Side-chain substitutions in a minibinder against TrmO

An isoleucine on a surface strand, flanked by charged residues, marks the centre of this site on the tRNA (N6-threonylcarbamoyladenosine(37)-N6)-methyltransferase TrmO. All structures and outcomes described here come from computational prediction and assessment of the interface, not from measurement.

Target sequence: MCEICGTVRRIGTIHTPFREISEVPRQSNIVSEICRIEIFREYEEGLKDIETFTHIIVLYWLHRVSGFSMLTKTPWDDRLHGVFATRSPYRPNPIGLSVVKLIGREGNVLIVSGIDAVDGTPLIDIKPYVPKFDEKPNANAGWLDKTERK

Starting binder, 93 residues: GLDGPRKAIKEEIKRELKAAFNKKDYLELADLIDKYQNQAFEIKAKYPELADDAQRIIDLAVKFKGLLARKIIYVKFGEGTEESLKRVDKEAD

Here is the predicted structure of the unmutated complex.
Amino acid sequence: MCEICGTVRRIGTIHTPFREISEVPRQSNIVSEICRIEIFREYEEGLKDIETFTHIIVLYWLHRVSGFSMLTKTPWDDRLHGVFATRSPYRPNPIGLSVVKLIGREGNVLIVSGIDAVDGTPLIDIKPYVPKFDEKPNANAGWLDKTERK
Amino acid sequence: GLDGPRKAIKEEIKRELKAAFNKKDYLELADLIDKYQNQAFEIKAKYPELADDAQRIIDLAVKFKGLLARKIIYVKFGEGTEESLKRVDKEAD
Repeated sequence: MCEICGTVRRIGTIHTPFREISEVPRQSNIVSEICRIEIFREYEEGLKDIETFTHIIVLYWLHRVSGFSMLTKTPWDDRLHGVFATRSPYRPNPIGLSVVKLIGREGNVLIVSGIDAVDGTPLIDIKPYVPKFDEKPNANAGWLDKTERK
Repeated sequence: GLDGPRKAIKEEIKRELKAAFNKKDYLELADLIDKYQNQAFEIKAKYPELADDAQRIIDLAVKFKGLLARKIIYVKFGEGTEESLKRVDKEAD
């Protein structure tokens, strides 16, 4: 049995126009909505210099998702895939991950584009997107390369 | 001396950003700010003698990202006053 070795602190709230899961765009993120990420004021100082990055990585908790399976179907083919080889939210730790455009900052509020989360989604963490570290120009999409988008 | 051309370049960048700010295409403005910020970081890395000038452009970009955020908060999310928005426009000058 693996024990949890630490705690996760909520550091803020993601504010979007999507009040319900049904309002969130499906897996294809073609909607470029401008949204707010609020950092709790006790962590605001951690945003120093964030404005020098064009993109940030946002980690959040999909708090309305329940249940998970180690094998799941996807809309791209008829096969079962291991949940870790998918972006399915129905996983042991329903952590959302988005790389978003940072439009600007006002105090403890970040203005971003590219988050598809329900309004009020708890924020876990923010990291800068750094092309030297994060860009992988020779990467593939594995089993997704052979499927058609729906 | 050389301070004249350097000041002219900064004022040209500032003028272009202000013009884009007034057009209200916030995503285009964000891209323009990023363009100059990225160019300034490249100059800072390659030319130590221009590092202070490059940093001033980076600081200008950070200022405009703050002004843009305040404007978006007011215009799209209805938070703030028209007087607060007018101060944003004045600070962009």

That isoleucine, target Ile103, is covered by binder Leu27 and Ala30 from helix 2 and Leu68 from helix 3. Helix 2 also meets the target's Lys101 and its Glu51 to Thr54 stretch, while helix 3 lies across target Gly104, Arg105, Glu106, Val109 and Ile111. Each variant is made from the reference, the best design so far, and all substitutions are in the binder.

F41N/K76M changes Phe41 in helix 2, which rests on target Thr52, and Lys76 in helix 3, which rests on target Ile34. The modelled interaction gets weaker. Met76 keeps its contact, but Asn41 has no steady partner, and binder Ala69 loses touch with target Glu106. Uncovering Thr52 is a plausible cause, though the two substitutions are not separated.

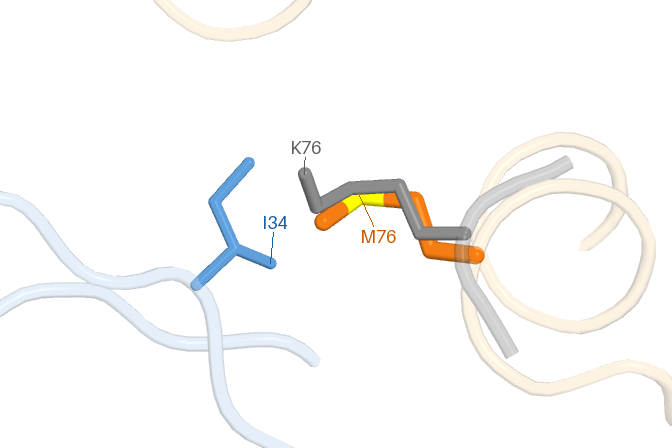
K76M beside target Ile34, with the old side chain in gray, the new one in orange and the target in blue. These views use one predicted model apiece and draw its polar contacts as dashes; the discussion ignores those that don't recur across predictions.

G66R replaces a helix 3 glycine that only grazes target Arg105 and Glu106. This variant is predicted to bind more tightly and becomes the reference. Arg66 forms a salt bridge with target Glu51, while lying near the like-charged target Arg105. The benefit may come from reaching Glu51 with a side chain, or from removing a flexible glycine from a helix.

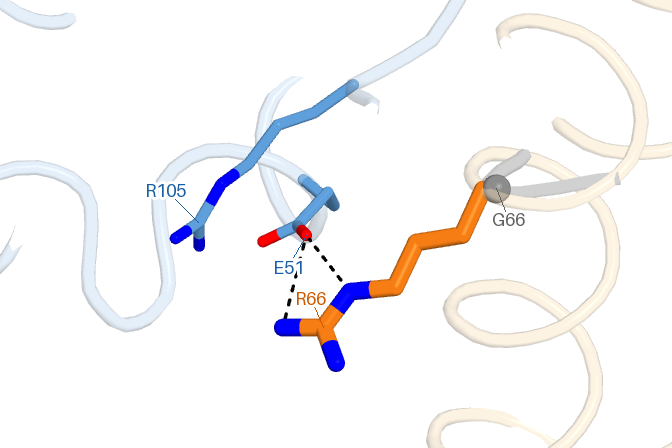
G66R with target Glu51 and Arg105.

A30S adds a hydroxyl to the alanine lying against target Ile103. Predicted binding is essentially unchanged, so alanine stays. Ser30 keeps that packing and hydrogen-bonds to target Lys101, a gain perhaps offset by the cost of taking the hydroxyl out of water.

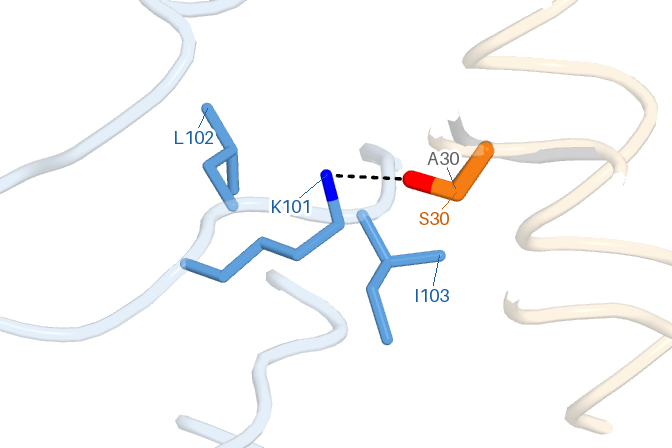
A30S with target Lys101, Leu102 and Ile103.

K23Q/E91L alters positions in helices 2 and 4, neither in steady contact with the target. The pair is predicted to strengthen binding and is carried forward. Neither new residue has a steady contact either, but binder Tyr26 now meets target Ile34, and binder Lys76 forms a salt bridge with target Glu33. The effect appears indirect and cannot be assigned to one substitution.

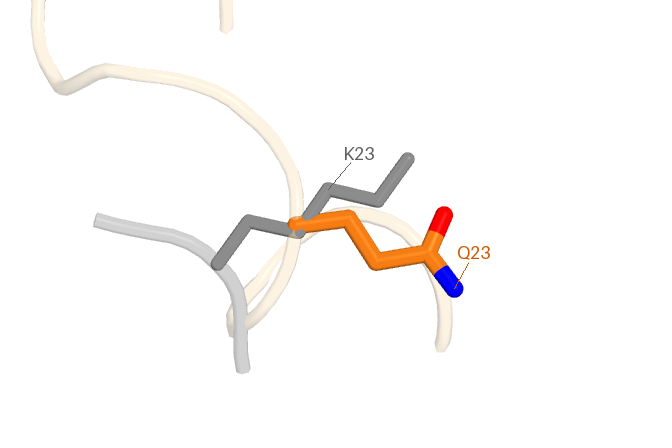
K23Q, with no target residue near enough to be drawn.

A30V/K76V puts valine in place of Ala30, on target Ile103, and Lys76, which engages target Glu33 and Ile34. The variant is predicted to bind more weakly. Val30 still touches Ile103, but Val76 loses both partners, and binder Gln37 loses its hydrogen bond to the target Glu51 backbone. These losses may explain the result, along with valine's modest helix-forming tendency.

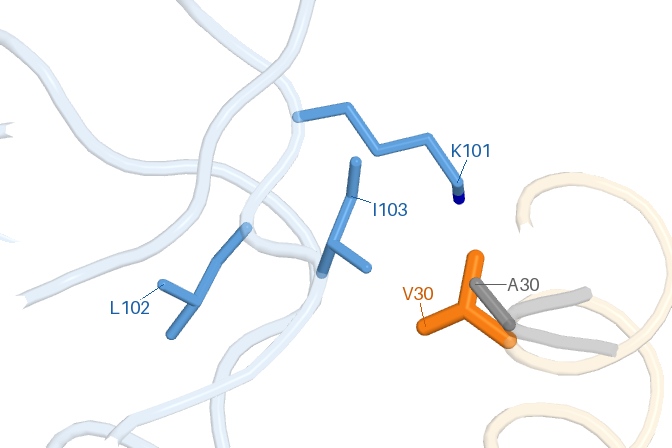
A30V with target Lys101, Leu102 and Ile103.

L27Q/A69Y changes Leu27, which lies on target Ile103, and Ala69, which sits against target Gly104, Arg105 and Glu106. The modelled interaction gets far weaker. The binder can no longer be placed with confidence, so new contacts cannot be read. Tyrosine may be too large for this close approach, and glutamine may spoil the hydrophobic cover of Ile103; either or both could be responsible.

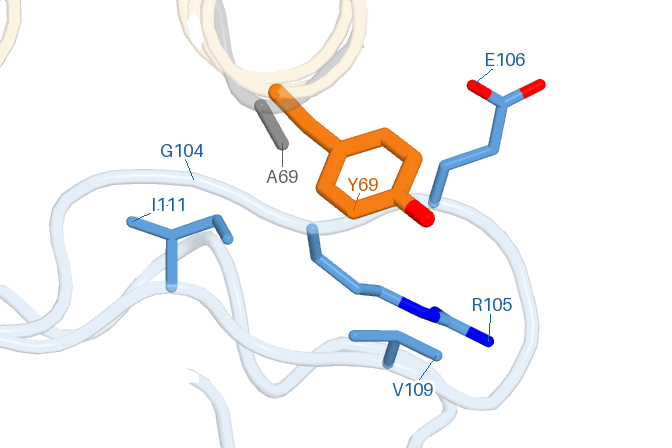
A69Y with target Gly104, Arg105, Glu106, Val109 and Ile111.

F21K/S84Q changes a loop phenylalanine and a helix 4 serine, both without steady target contacts. The modelled interaction gets stronger, and this variant becomes the reference. The new residues also lack steady partners, but binder Gln23 now hydrogen-bonds to the backbone of target Ser32 and Ile34 and leans on Ile34. A shift in how the start of helix 2 sits may be the reason, though neither substitution is tested alone.

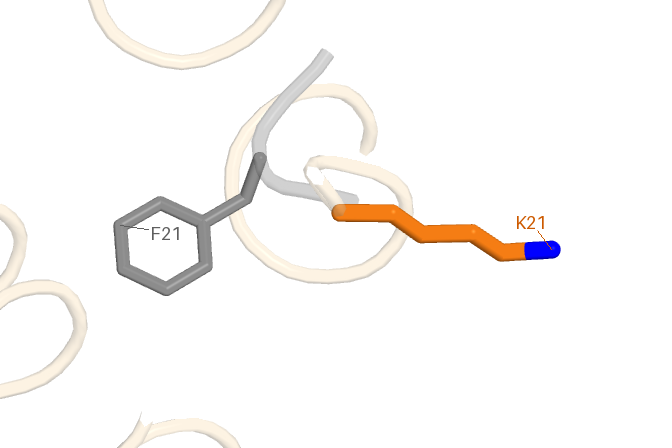
F21K, with the old binder laid onto the new pose and no target residue near enough to be drawn.

R70K/V88I exchanges Arg70 in helix 3, which lies against target Glu106 in a salt bridge, and Val88 in helix 4, which has no steady target contact. Predicted binding holds level, and neither is kept. Lys70 preserves both the packing and the salt bridge, suggesting that either positive side chain serves. Ile88 finds no partner, and binder Ala69 loses a contact with target Ile111 that it has in the reference.

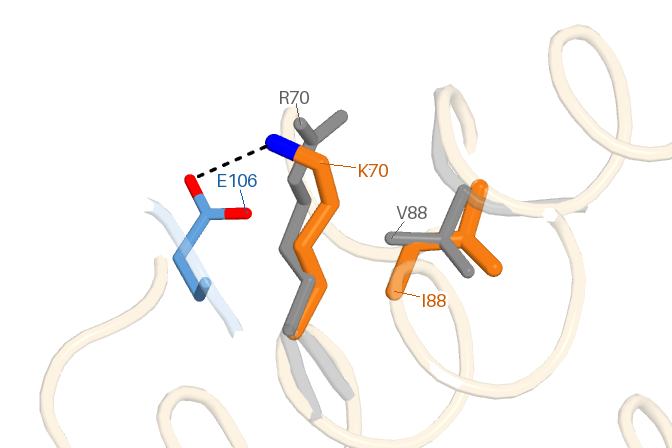
R70K/V88I with target Glu106.

Q37M replaces the helix 2 glutamine that touches target Thr52 and hydrogen-bonds to the target Glu51 backbone. The modelled interaction is about as strong as before, and the reference stands. Met37 keeps only the Thr52 contact, while binder Lys65 gains a hydrogen bond to the target Phe53 backbone, which may compensate.

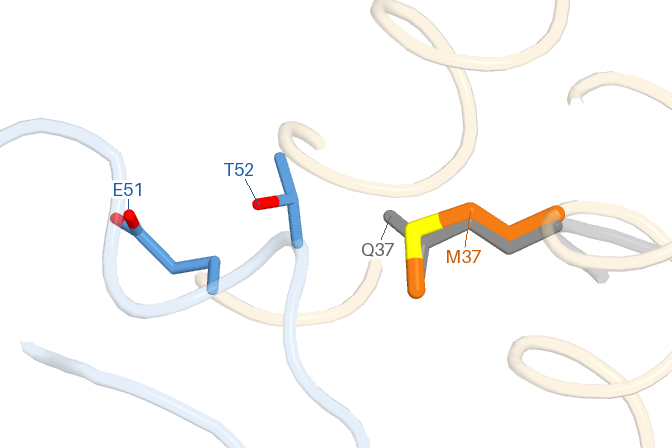
Q37M with target Glu51 and Thr52.

D31L removes a helix 2 aspartate that forms a salt bridge with target Lys101. There is little predicted change, so Asp31 remains. Leu31 packs against the lysine instead. That nonpolar contact may suffice because binder Asp34 still supplies a countercharge.

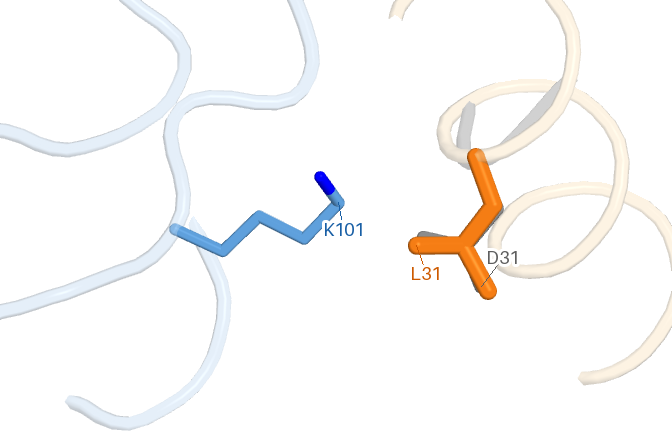
D31L with target Lys101.

R70Y puts an aromatic ring in place of the arginine paired with target Glu106. It is predicted to weaken binding. Tyr70 touches the glutamate without a salt bridge, and binder Ala69 loses target Ile111. Since R70K/V88I tolerates that same Ala69 loss, the missing positive charge is the likelier cause.

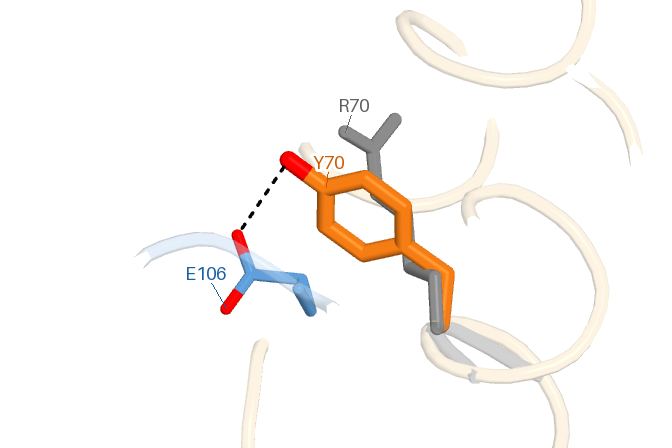
R70Y with target Glu106.

D34R/F77W changes Asp34 in helix 2, which touches target Thr54 and pairs with target Lys101, and Phe77 in helix 3, which covers target Cys35 and Arg36. The variant is predicted to bind more weakly. Arg34 keeps Thr54 but loses the salt bridge, while Trp77 adds contacts with target Ile34 and Ile111. Binder Lys65 gains a hydrogen bond to the target Phe53 backbone, and binder Ala69 loses Ile111. Charge reversal beside Lys101 may outweigh the added packing, but the tryptophan could also be at fault.

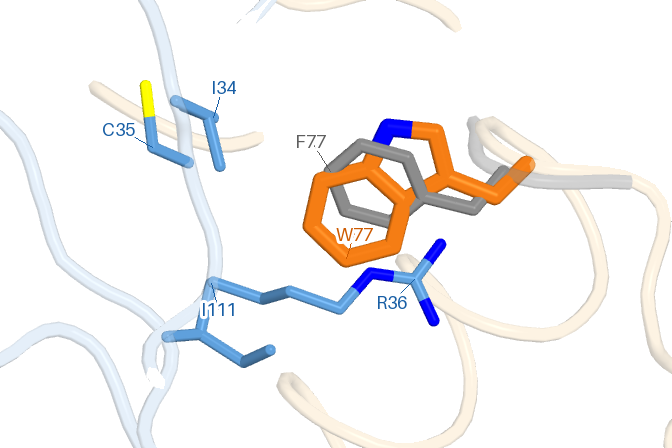
F77W with target Ile34, Cys35, Arg36 and Ile111.

R66D reverses the charge of the residue that pairs with target Glu51 near target Arg105. Predicted binding hardly moves, and Arg66 is retained. Asp66 rests against Glu51 despite their like charges. This suggests that the earlier gain owes more to replacing glycine than to the salt bridge.

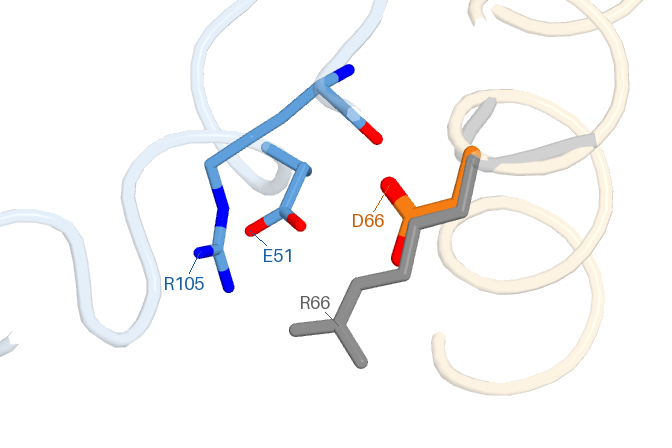
R66D with target Glu51 and Arg105.

Q37M/F41Q changes both residues lying on target Thr52, including the glutamine bonded to the target Glu51 backbone. The modelled interaction stays much the same, and the pair is not adopted. Met37 touches Thr52, Gln41 hydrogen-bonds to its backbone, and binder Lys65 again bonds to the target Phe53 backbone. As Q37M alone is also neutral, glutamine seems able to stand in for phenylalanine here, reaching a partner that the shorter asparagine misses.

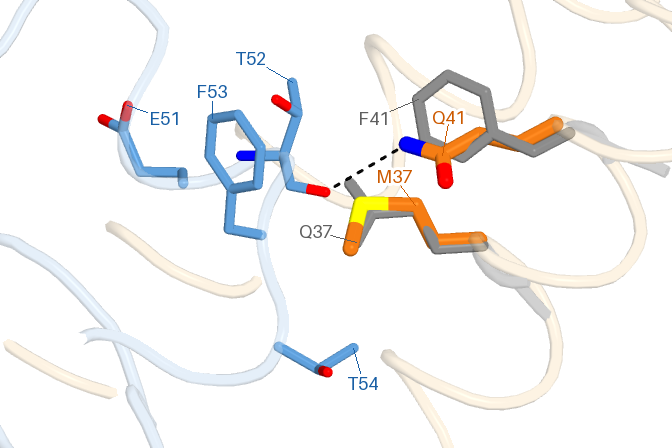
Q37M/F41Q with target Glu51, Thr52, Phe53 and Thr54.

D34E/N38G lengthens the aspartate that meets target Thr54 and Lys101, and removes a helix 2 side chain that only brushes Thr54. Together they are predicted to weaken binding. Glu34 keeps both contacts, Gly38 has no steady one, and binder Gln37 gains a hydrogen bond to the target Thr52 backbone. The contacts do not explain the decline; glycine may loosen the helix.

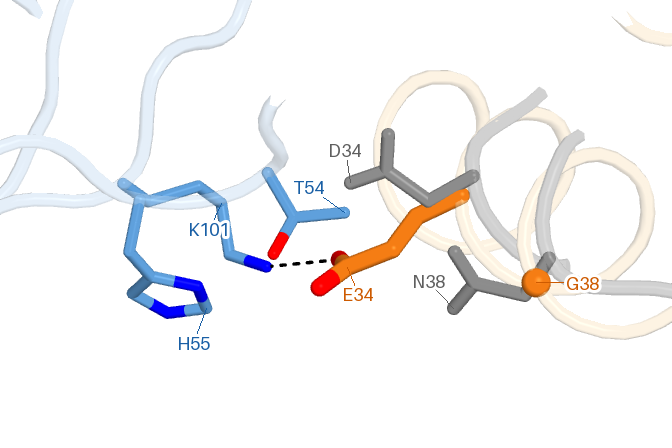
D34E/N38G with target Thr54, His55 and Lys101.

The best design carries F21K/K23Q/G66R/S84Q/E91L. It is predicted to bind far more tightly than the starting binder, and its interface is modelled with confidence.

Final binder: GLDGPRKAIKEEIKRELKAAKNQKDYLELADLIDKYQNQAFEIKAKYPELADDAQRIIDLAVKFKRLLARKIIYVKFGEGTEEQLKRVDKLAD

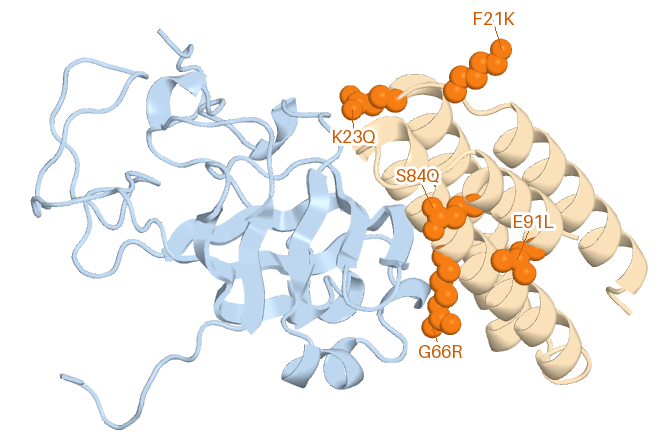
The final complex, with the target in pale blue, the binder in pale orange and side chains that differ from the start as orange spheres.

The predictions favor a binder with a nonpolar centre: Leu27, Ala30 and Leu68 over target Ile103, Ile72 and Ile73 over target Ile111, and a small Ala69 against the strand at target Gly104. Around it, they favor a positive side chain at binder position 70 for target Glu106 and, less certainly, an acid at 34 for target Lys101 and a lysine at 76 for target Glu33 and Ile34. Binder Gln23 and Tyr26 extend the interface around target Ile34 after substitutions at residues with no steady contact, so such positions deserve attention too.

Other binder positions are more permissive in the models: 31 accepts aspartate or leucine, 37 glutamine or methionine, and 66 arginine or aspartate, while 41 seems to need only a side chain that reaches target Thr52. The clearest things to avoid are glycine at 66 and tyrosine at 70. On the evidence of paired substitutions only, the predictions also disfavor a polar 27 with a bulky 69, valines at 30 and 76, asparagine at 41 with methionine at 76, arginine at 34 with tryptophan at 77, and glutamate at 34 with glycine at 38.